Designing a minibinder against an LprI-like lysozyme inhibitor domain

The target is the lysozyme inhibitor LprI-like N-terminal domain-containing protein from Oxalobacteraceae.

Target sequence: MKSIQLALLPLLCTIATSSQAEILCTTAKNTQEEAQCMATEVSKADKKLGTYLQAAKSRIGKTPDVKLNLDTAQKVWEQYRAAHCGDVYTYWAQGSVRYRQSAQCQLDLTQSRTHDVWQAYLTYADSTPPVLPRP

Starting binder: DPEDELKEVVKELVKKNPSGAFFFWMGLFKYIKKNPKGKDVKMSKEEFKKLYEEAFGDDELVEKLYELLQKNGGNLILLLNIILSALPQ

Predicted structure:
Amino acid sequence: MKSIQLALLPLLCTIATSSQAEILCTTAKNTQEEAQCMATEVSKADKKLGTYLQAAKSRIGKTPDVKLNLDTAQKVWEQYRAAHCGDVYTYWAQGSVRYRQSAQCQLDLTQSRTHDVWQAYLTYADSTPPVLPRP
Amino acid sequence: DPEDELKEVVKELVKKNPSGAFFFWMGLFKYIKKNPKGKDVKMSKEEFKKLYEEAFGDDELVEKLYELLQKNGGNLILLLNIILSALPQ
């Protein structure tokens, strides 16, 4: 009795695990240290967003007859971030976890905003490399 | 006592918008950390108003808060600690 072995096609399922949230600031000894560490992570993300926004403004400024309102969009987005992450703070009202959750919310939205700026203004319709790396 | 006046305005801000107070605290912490003067750093009125607006939106308390900060020597570490003490545990 010979078993028929089905030829296994090696489906190289590259599991894209990069979308899972990294747990940050796990070495903090108390709530204050954790909040300071999270504030530093948000600061890095804010700085990166600033870099991408400046590159976008520079590229748009070189495009004749294009007038955009990037500063207005950024201001409205900042208000949205505060409002949404404020609700996250309020939702997690039990103990010190509110600070981690609301700071994580700000970090995630800031990284997402950087990607949106990159996609809208720092790419090309063809295969030309982007002005800045995909964030 | 200008420190007590500052504490009372901060208590009002925390009561009105505790998440905004935390976001403002994070912004102050970031500002202090990036500056070479460290704990002796001062904020301009324009920088302070921008940080305040990002956390709380535009309201009338920003002028009073900045004036009370200046009455306390522009001491950002003092303000940072007052906010932290007023935040919910």

All structures and binding outcomes here are computed, and none has been measured.

1. What do S19D, W25F, M26R and Q89M do to the starting binder? In its helix 2, S19 rests on target G86 and Y89, W25 on A35 and Q36, and M26 on A39 and A103; its tail residue Q89 only grazes the target. Prediction: the variant binds far worse. No reliable pose emerges, so contacts cannot explain it, though charges at 19 and 26 may suit these uncharged patches poorly.

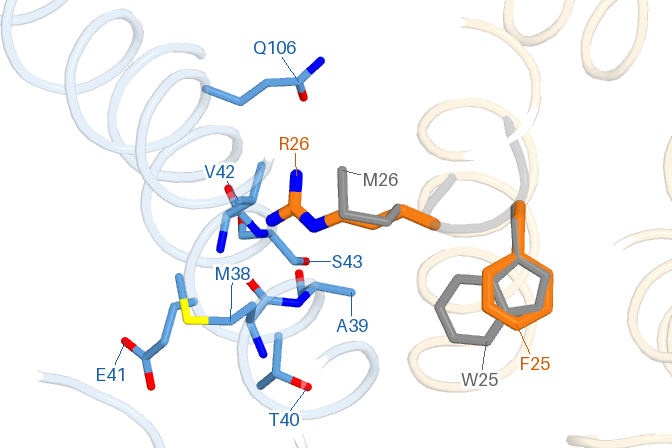
M26R and W25F laid onto the earlier pose near target A39, V42 and Q106, with old side chains gray, new ones orange and target residues blue. Throughout, dashed lines are the polar contacts of just the one model drawn; some don't hold up in repeat predictions, and the text doesn't count them.

2. What about S19A, K30S, E54I and L68A? Binder S19 touches target G86 and Y89, K30 pairs with target D46, helix 3's E54 lies near target E78, and helix 4's L68 has no lasting contact. Prediction: affinity is greatly enhanced, and this becomes the running best. A19 keeps its partners, S30 hydrogen-bonds to the target's A39 backbone, and I54 packs against E78, which gains a salt bridge with binder K50. Relieving repulsion between glutamates plausibly helps, but no change is isolated.

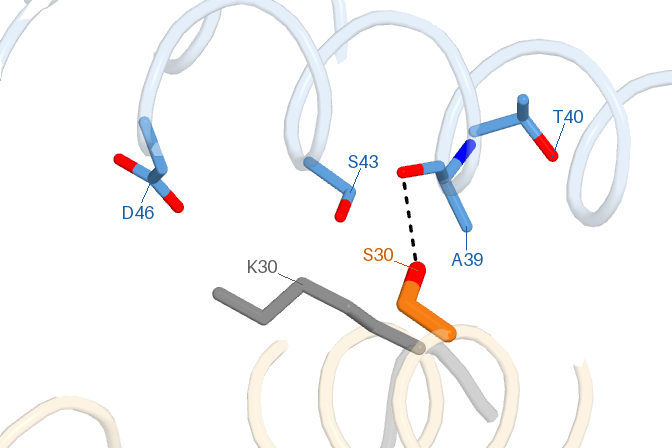
K30S beside target A39, T40, S43 and D46.

3. How do F23W, F29T, L84I and Q89D fare? Binder F23 covers target A82, C85, G86, S102 and Q106, F29 meets Q36, helix 5's L84 meets Q32, and Q89 makes a backbone hydrogen bond to R98. Prediction: binding is much worse. W23 hydrogen-bonds to S102 and T29 still reaches Q36, but I84 loses Q32 and D89 loses its bond. These losses may outweigh the gain.

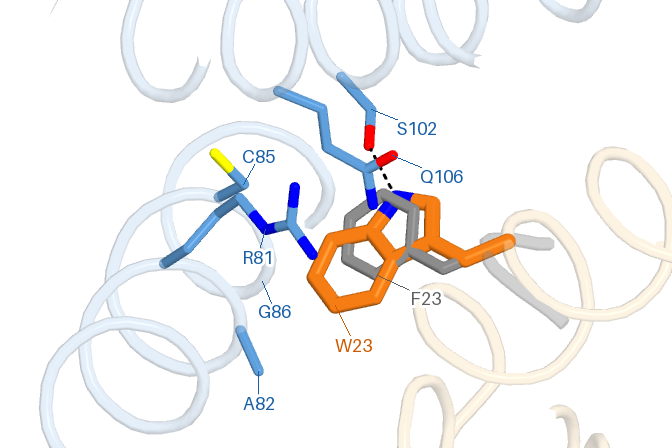
F23W among target A82, C85, G86, S102 and Q106.

4. What follows from A19L, M26W, K33N and P88W? Binder A19 sits on target G86 and Y89, and M26 on A39 and A103; K33 hydrogen-bonds to target T40, and the tail's P88 to Y99 through backbone. Prediction: affinity falls steeply. Without a trustworthy pose the cause is uncertain, but three larger side chains could crowd the interface.

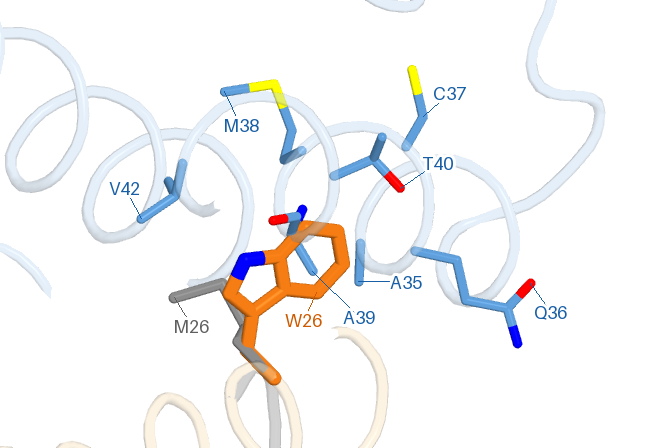
M26W laid onto the earlier pose near target A35, Q36, A39 and V42.

5. How does the binder take A55R and L87F? A55, in helix 3, brushes target A82, and L87, in the tail, packs against target Y99. Prediction: it binds worse. R55 lands near target R81, and F87 only skims Y89 and Y99. Repulsion between arginines and looser tail packing are both plausible causes.

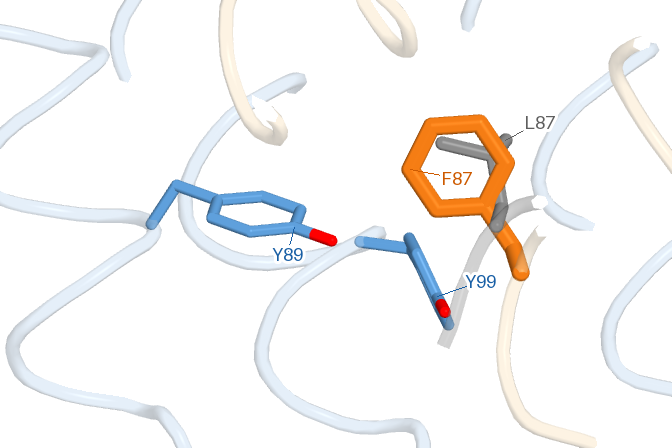
L87F beside target Y89 and Y99.

6. What happens with A19V, F22W, L84M and L87M? Binder A19 touches target G86 and Y89, helix 2's F22 lies among A35, Y89, Y99 and A103, L84 meets Q32, and L87 meets Y99. Prediction: affinity is greatly reduced. Both methionines keep their partners and W22 hydrogen-bonds to S102, but the binder shifts, with V19 leaving G86 and W22 leaving A103. Extra bulk may unseat helix 2.

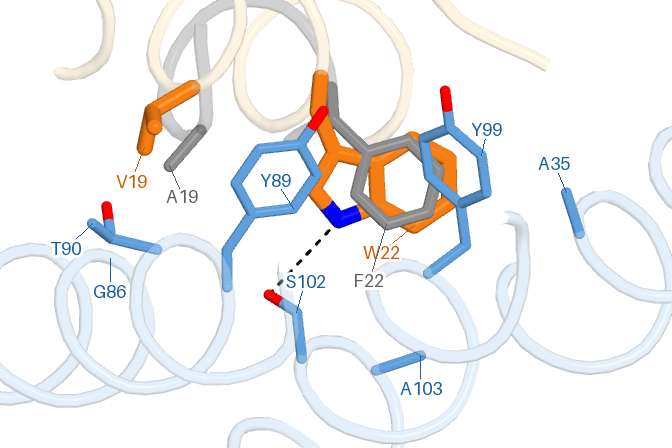
F22W and A19V near target G86, Y89, Y99 and S102.

7. And A19P with F22L? Again, binder A19 rests on target G86 and Y89, and F22 spans A35, Y89, Y99 and A103. Prediction: the variant binds worse. P19 keeps both partners, but L22 reaches only the tyrosines, and binder L87 loses Y99. Leucine probably underfills the space the ring occupied, although proline may share the blame.

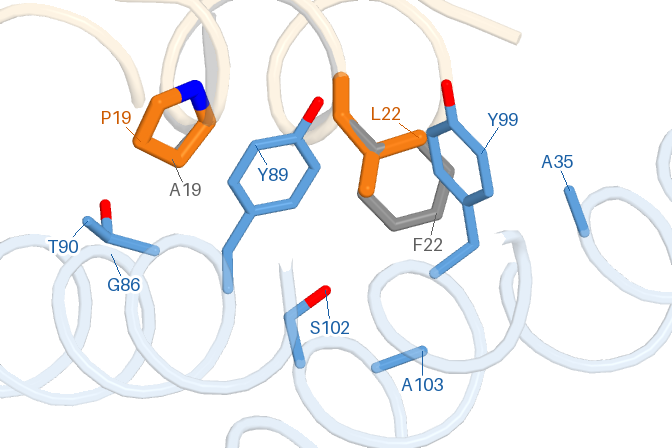
F22L and A19P near target A35, G86, Y89, Y99 and A103.

8. What comes of W25F and K33M? Binder W25 lies against target A35 and Q36, and K33 hydrogen-bonds to target T40. Prediction: affinity is reduced. F25 scarcely reaches A35 and A39, M33 trades the bond for packing on S43, and binder F23 slips off C85 and G86. Tryptophan's broader ring may help hold the helix in place.

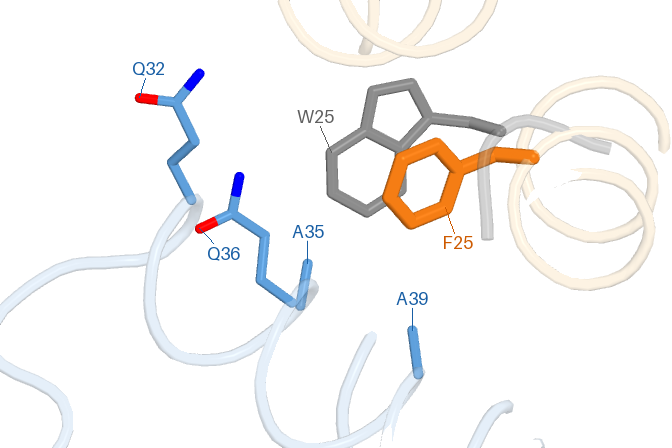
W25F beside target Q32, A35, Q36 and A39.

9. What is the effect of P18V, A19V, F23L and E53H? Helix 2's P18 and A19 share target Y89, A19 and F23 share G86, and helix 3's E53 pairs with target K75. Prediction: binding is far worse. The pose moves, taking V19 to C85, S102 and Q106 and L23 to A39 and V42, while H53 has no stable partner. Branched side chains may fit the original site poorly, and the lost salt bridge could add to the cost.

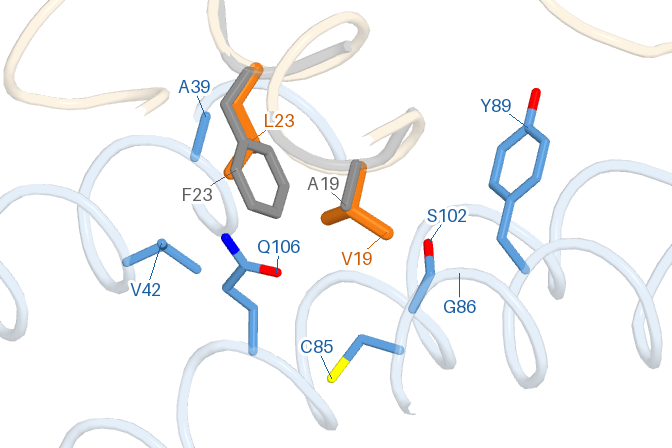
F23L and A19V, with the old binder laid onto the new pose, near target A39, V42, C85 and Q106.

10. What do A19E and Q89E bring? Binder A19 contacts target G86 and Y89, and binder Q89 has its backbone bond to target R98. Prediction: affinity drops. E19 keeps both neighbors, but E89 loses the bond and binder F22 leaves A35 and A103. A long, charged side chain at 19 may disturb the nearby packing.

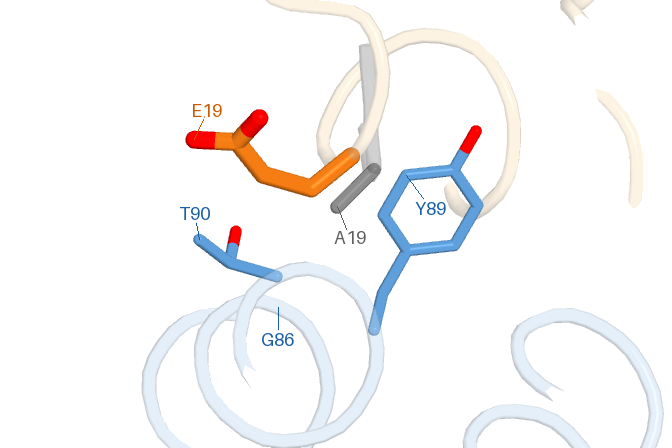
A19E beside target G86, Y89 and T90.

11. Where do W25V, F29L, L84N and P88Y lead? Binder W25 and F29 share target Q36, W25 also touches A35, L84 meets Q32, and P88 bonds to Y99. Prediction: the variant binds much worse. No dependable pose is found; shrinking two aromatics and making 84 polar may remove too much nonpolar surface.

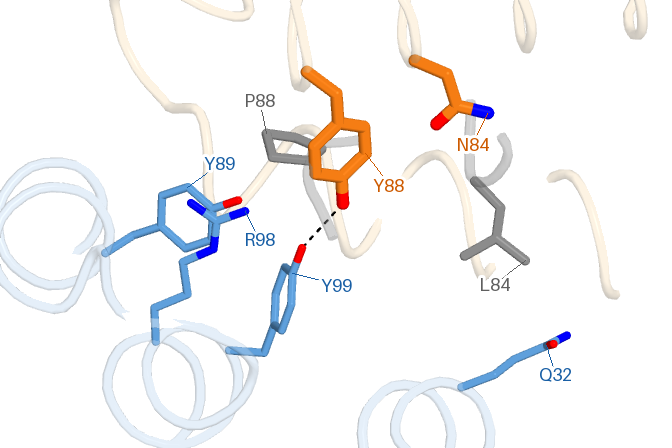
P88Y and L84N near target Q32, Y89, R98 and Y99.

12. What of K34F and P88Q? K34, late in helix 2, just reaches target S43, and P88 makes the backbone bond to target Y99. Prediction: affinity is essentially unchanged, and the running best stands. F34 packs against T40, S43 and K47. Q88 loses the bond, but binder L87 forms backbone bonds to R98 and Y99, which may compensate.

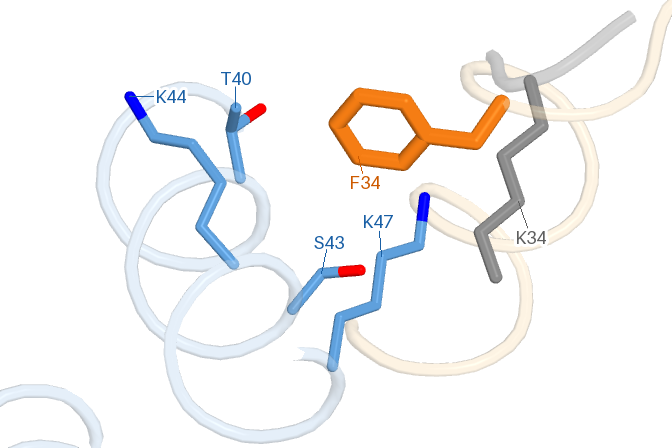
K34F beside target T40, S43, K44 and K47.

13. How do F23M and K34N turn out? Binder F23 covers target A82, C85, G86, S102 and Q106, while K34 grazes S43. Prediction: the variant binds better and becomes the running best. M23 keeps all those partners except S102, which binder F22 picks up. N34 hydrogen-bonds to the target's S43 backbone and packs against K47. Methionine's flexibility and the new bond may both help, but neither is tested alone.

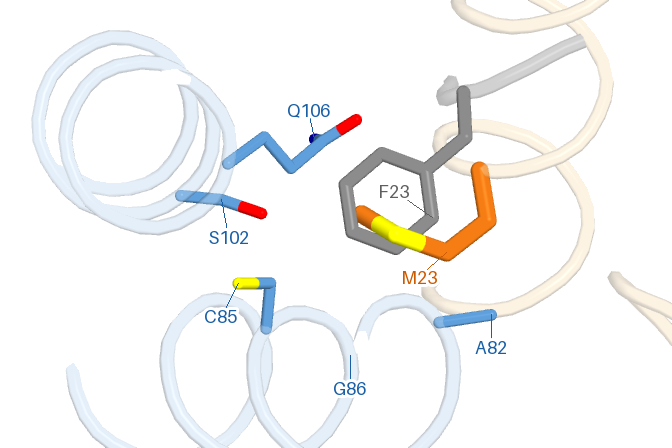
F23M among target A82, C85, G86, S102 and Q106.

14. What results from P18G, N34V, L84A and L87K? Binder P18 now only brushes target Y89, N34 holds S43 and K47, L84 meets Q32 and Q36, and L87 meets Y99. Prediction: affinity is sharply reduced. G18 still brushes Y89 and K87 still packs against Y99, but V34 cannot make the side-chain hydrogen bond and A84 hardly reaches Q32. Losing both holds is a likely cause, and glycine may also loosen the helix.

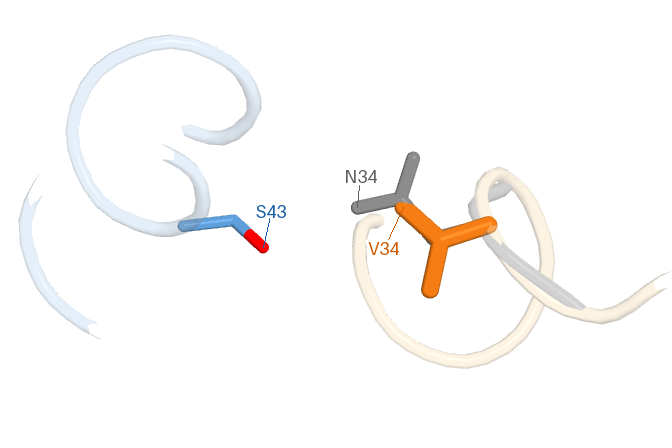
N34V beside target S43, with the old binder laid onto the new pose.

15. What do S30H and L84H do? Binder S30 now touches target S43 and hydrogen-bonds to D46, while L84 lies against Q32 and Q36. Prediction: binding is worse. H30 packs against D46 and bonds to S43, but binder K33 and N34 lose their hold on S43, and H84 keeps only Q32. The ring at 30 may displace its neighbors.

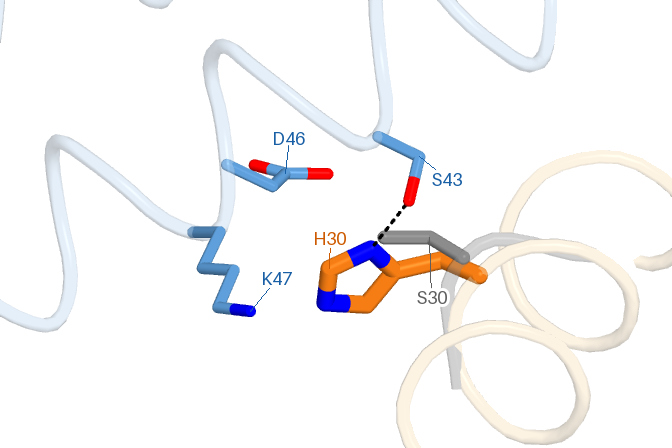
S30H beside target S43, D46 and K47.

16. What happens with K50D and P88A? Helix 3's K50 forms a salt bridge with target E78, and P88 bonds to target Y99. Prediction: affinity stays about level, so the running best is kept. D50 only grazes K75, and binder L87 takes over the backbone bond to Y99. Neither the salt bridge nor the proline seems essential.

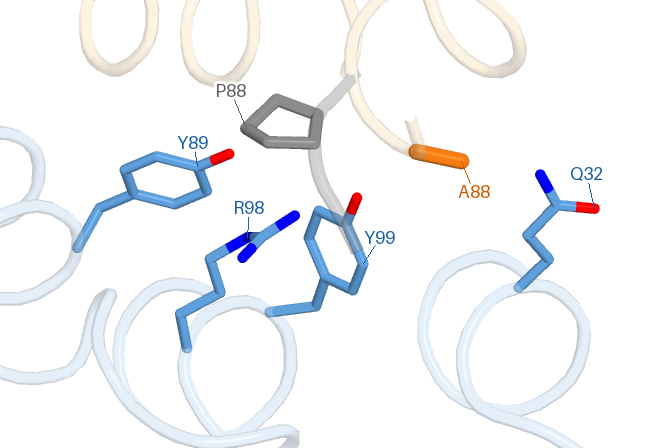
P88A near target Q32, Y89, R98 and Y99.

The best design overall is variant 13, which carries S19A, F23M, K30S, K34N, E54I and L68A. It has a confidently modelled interface and is predicted to bind far better than the start.

Final binder: DPEDELKEVVKELVKKNPAGAFMFWMGLFSYIKNNPKGKDVKMSKEEFKKLYEIAFGDDELVEKLYEALQKNGGNLILLLNIILSALPQ

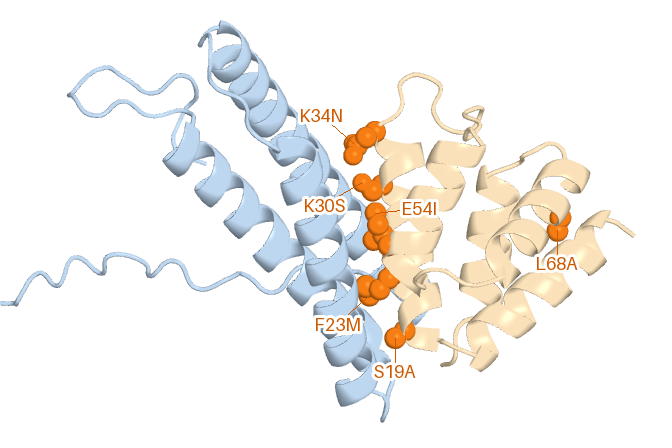
The final complex, with the target pale blue, the binder pale orange and side chains that differ from the start as orange spheres.

What does this target want from a binder? Because changes come in groups, single positions are judged by inference. The predictions favor a largely nonpolar face on helix 2: a small alanine at 19 against target G86 and Y89, phenylalanine at 22 against Y89 and Y99, and methionine at 23 over A82, C85, G86 and Q106. W25, M26 and F29 extend this face across the target's A35 to V42 stretch.

Further along, they favor compact polar side chains, with serine at 30 bonding to target D46 and asparagine at 34 to the S43 backbone. They also favor an uncharged residue at 54 beside target E78, and leucines at 84 and 87 against target Q32 and Y99. Position 50 appears tolerant, and 88 accepts alanine or glutamine, with L87 supplying the backbone bond.

The predictions disfavor bulk or charge at 19, resizing the aromatics at 22 and 25, much larger residues at 26, and like charges facing target E78 or R81.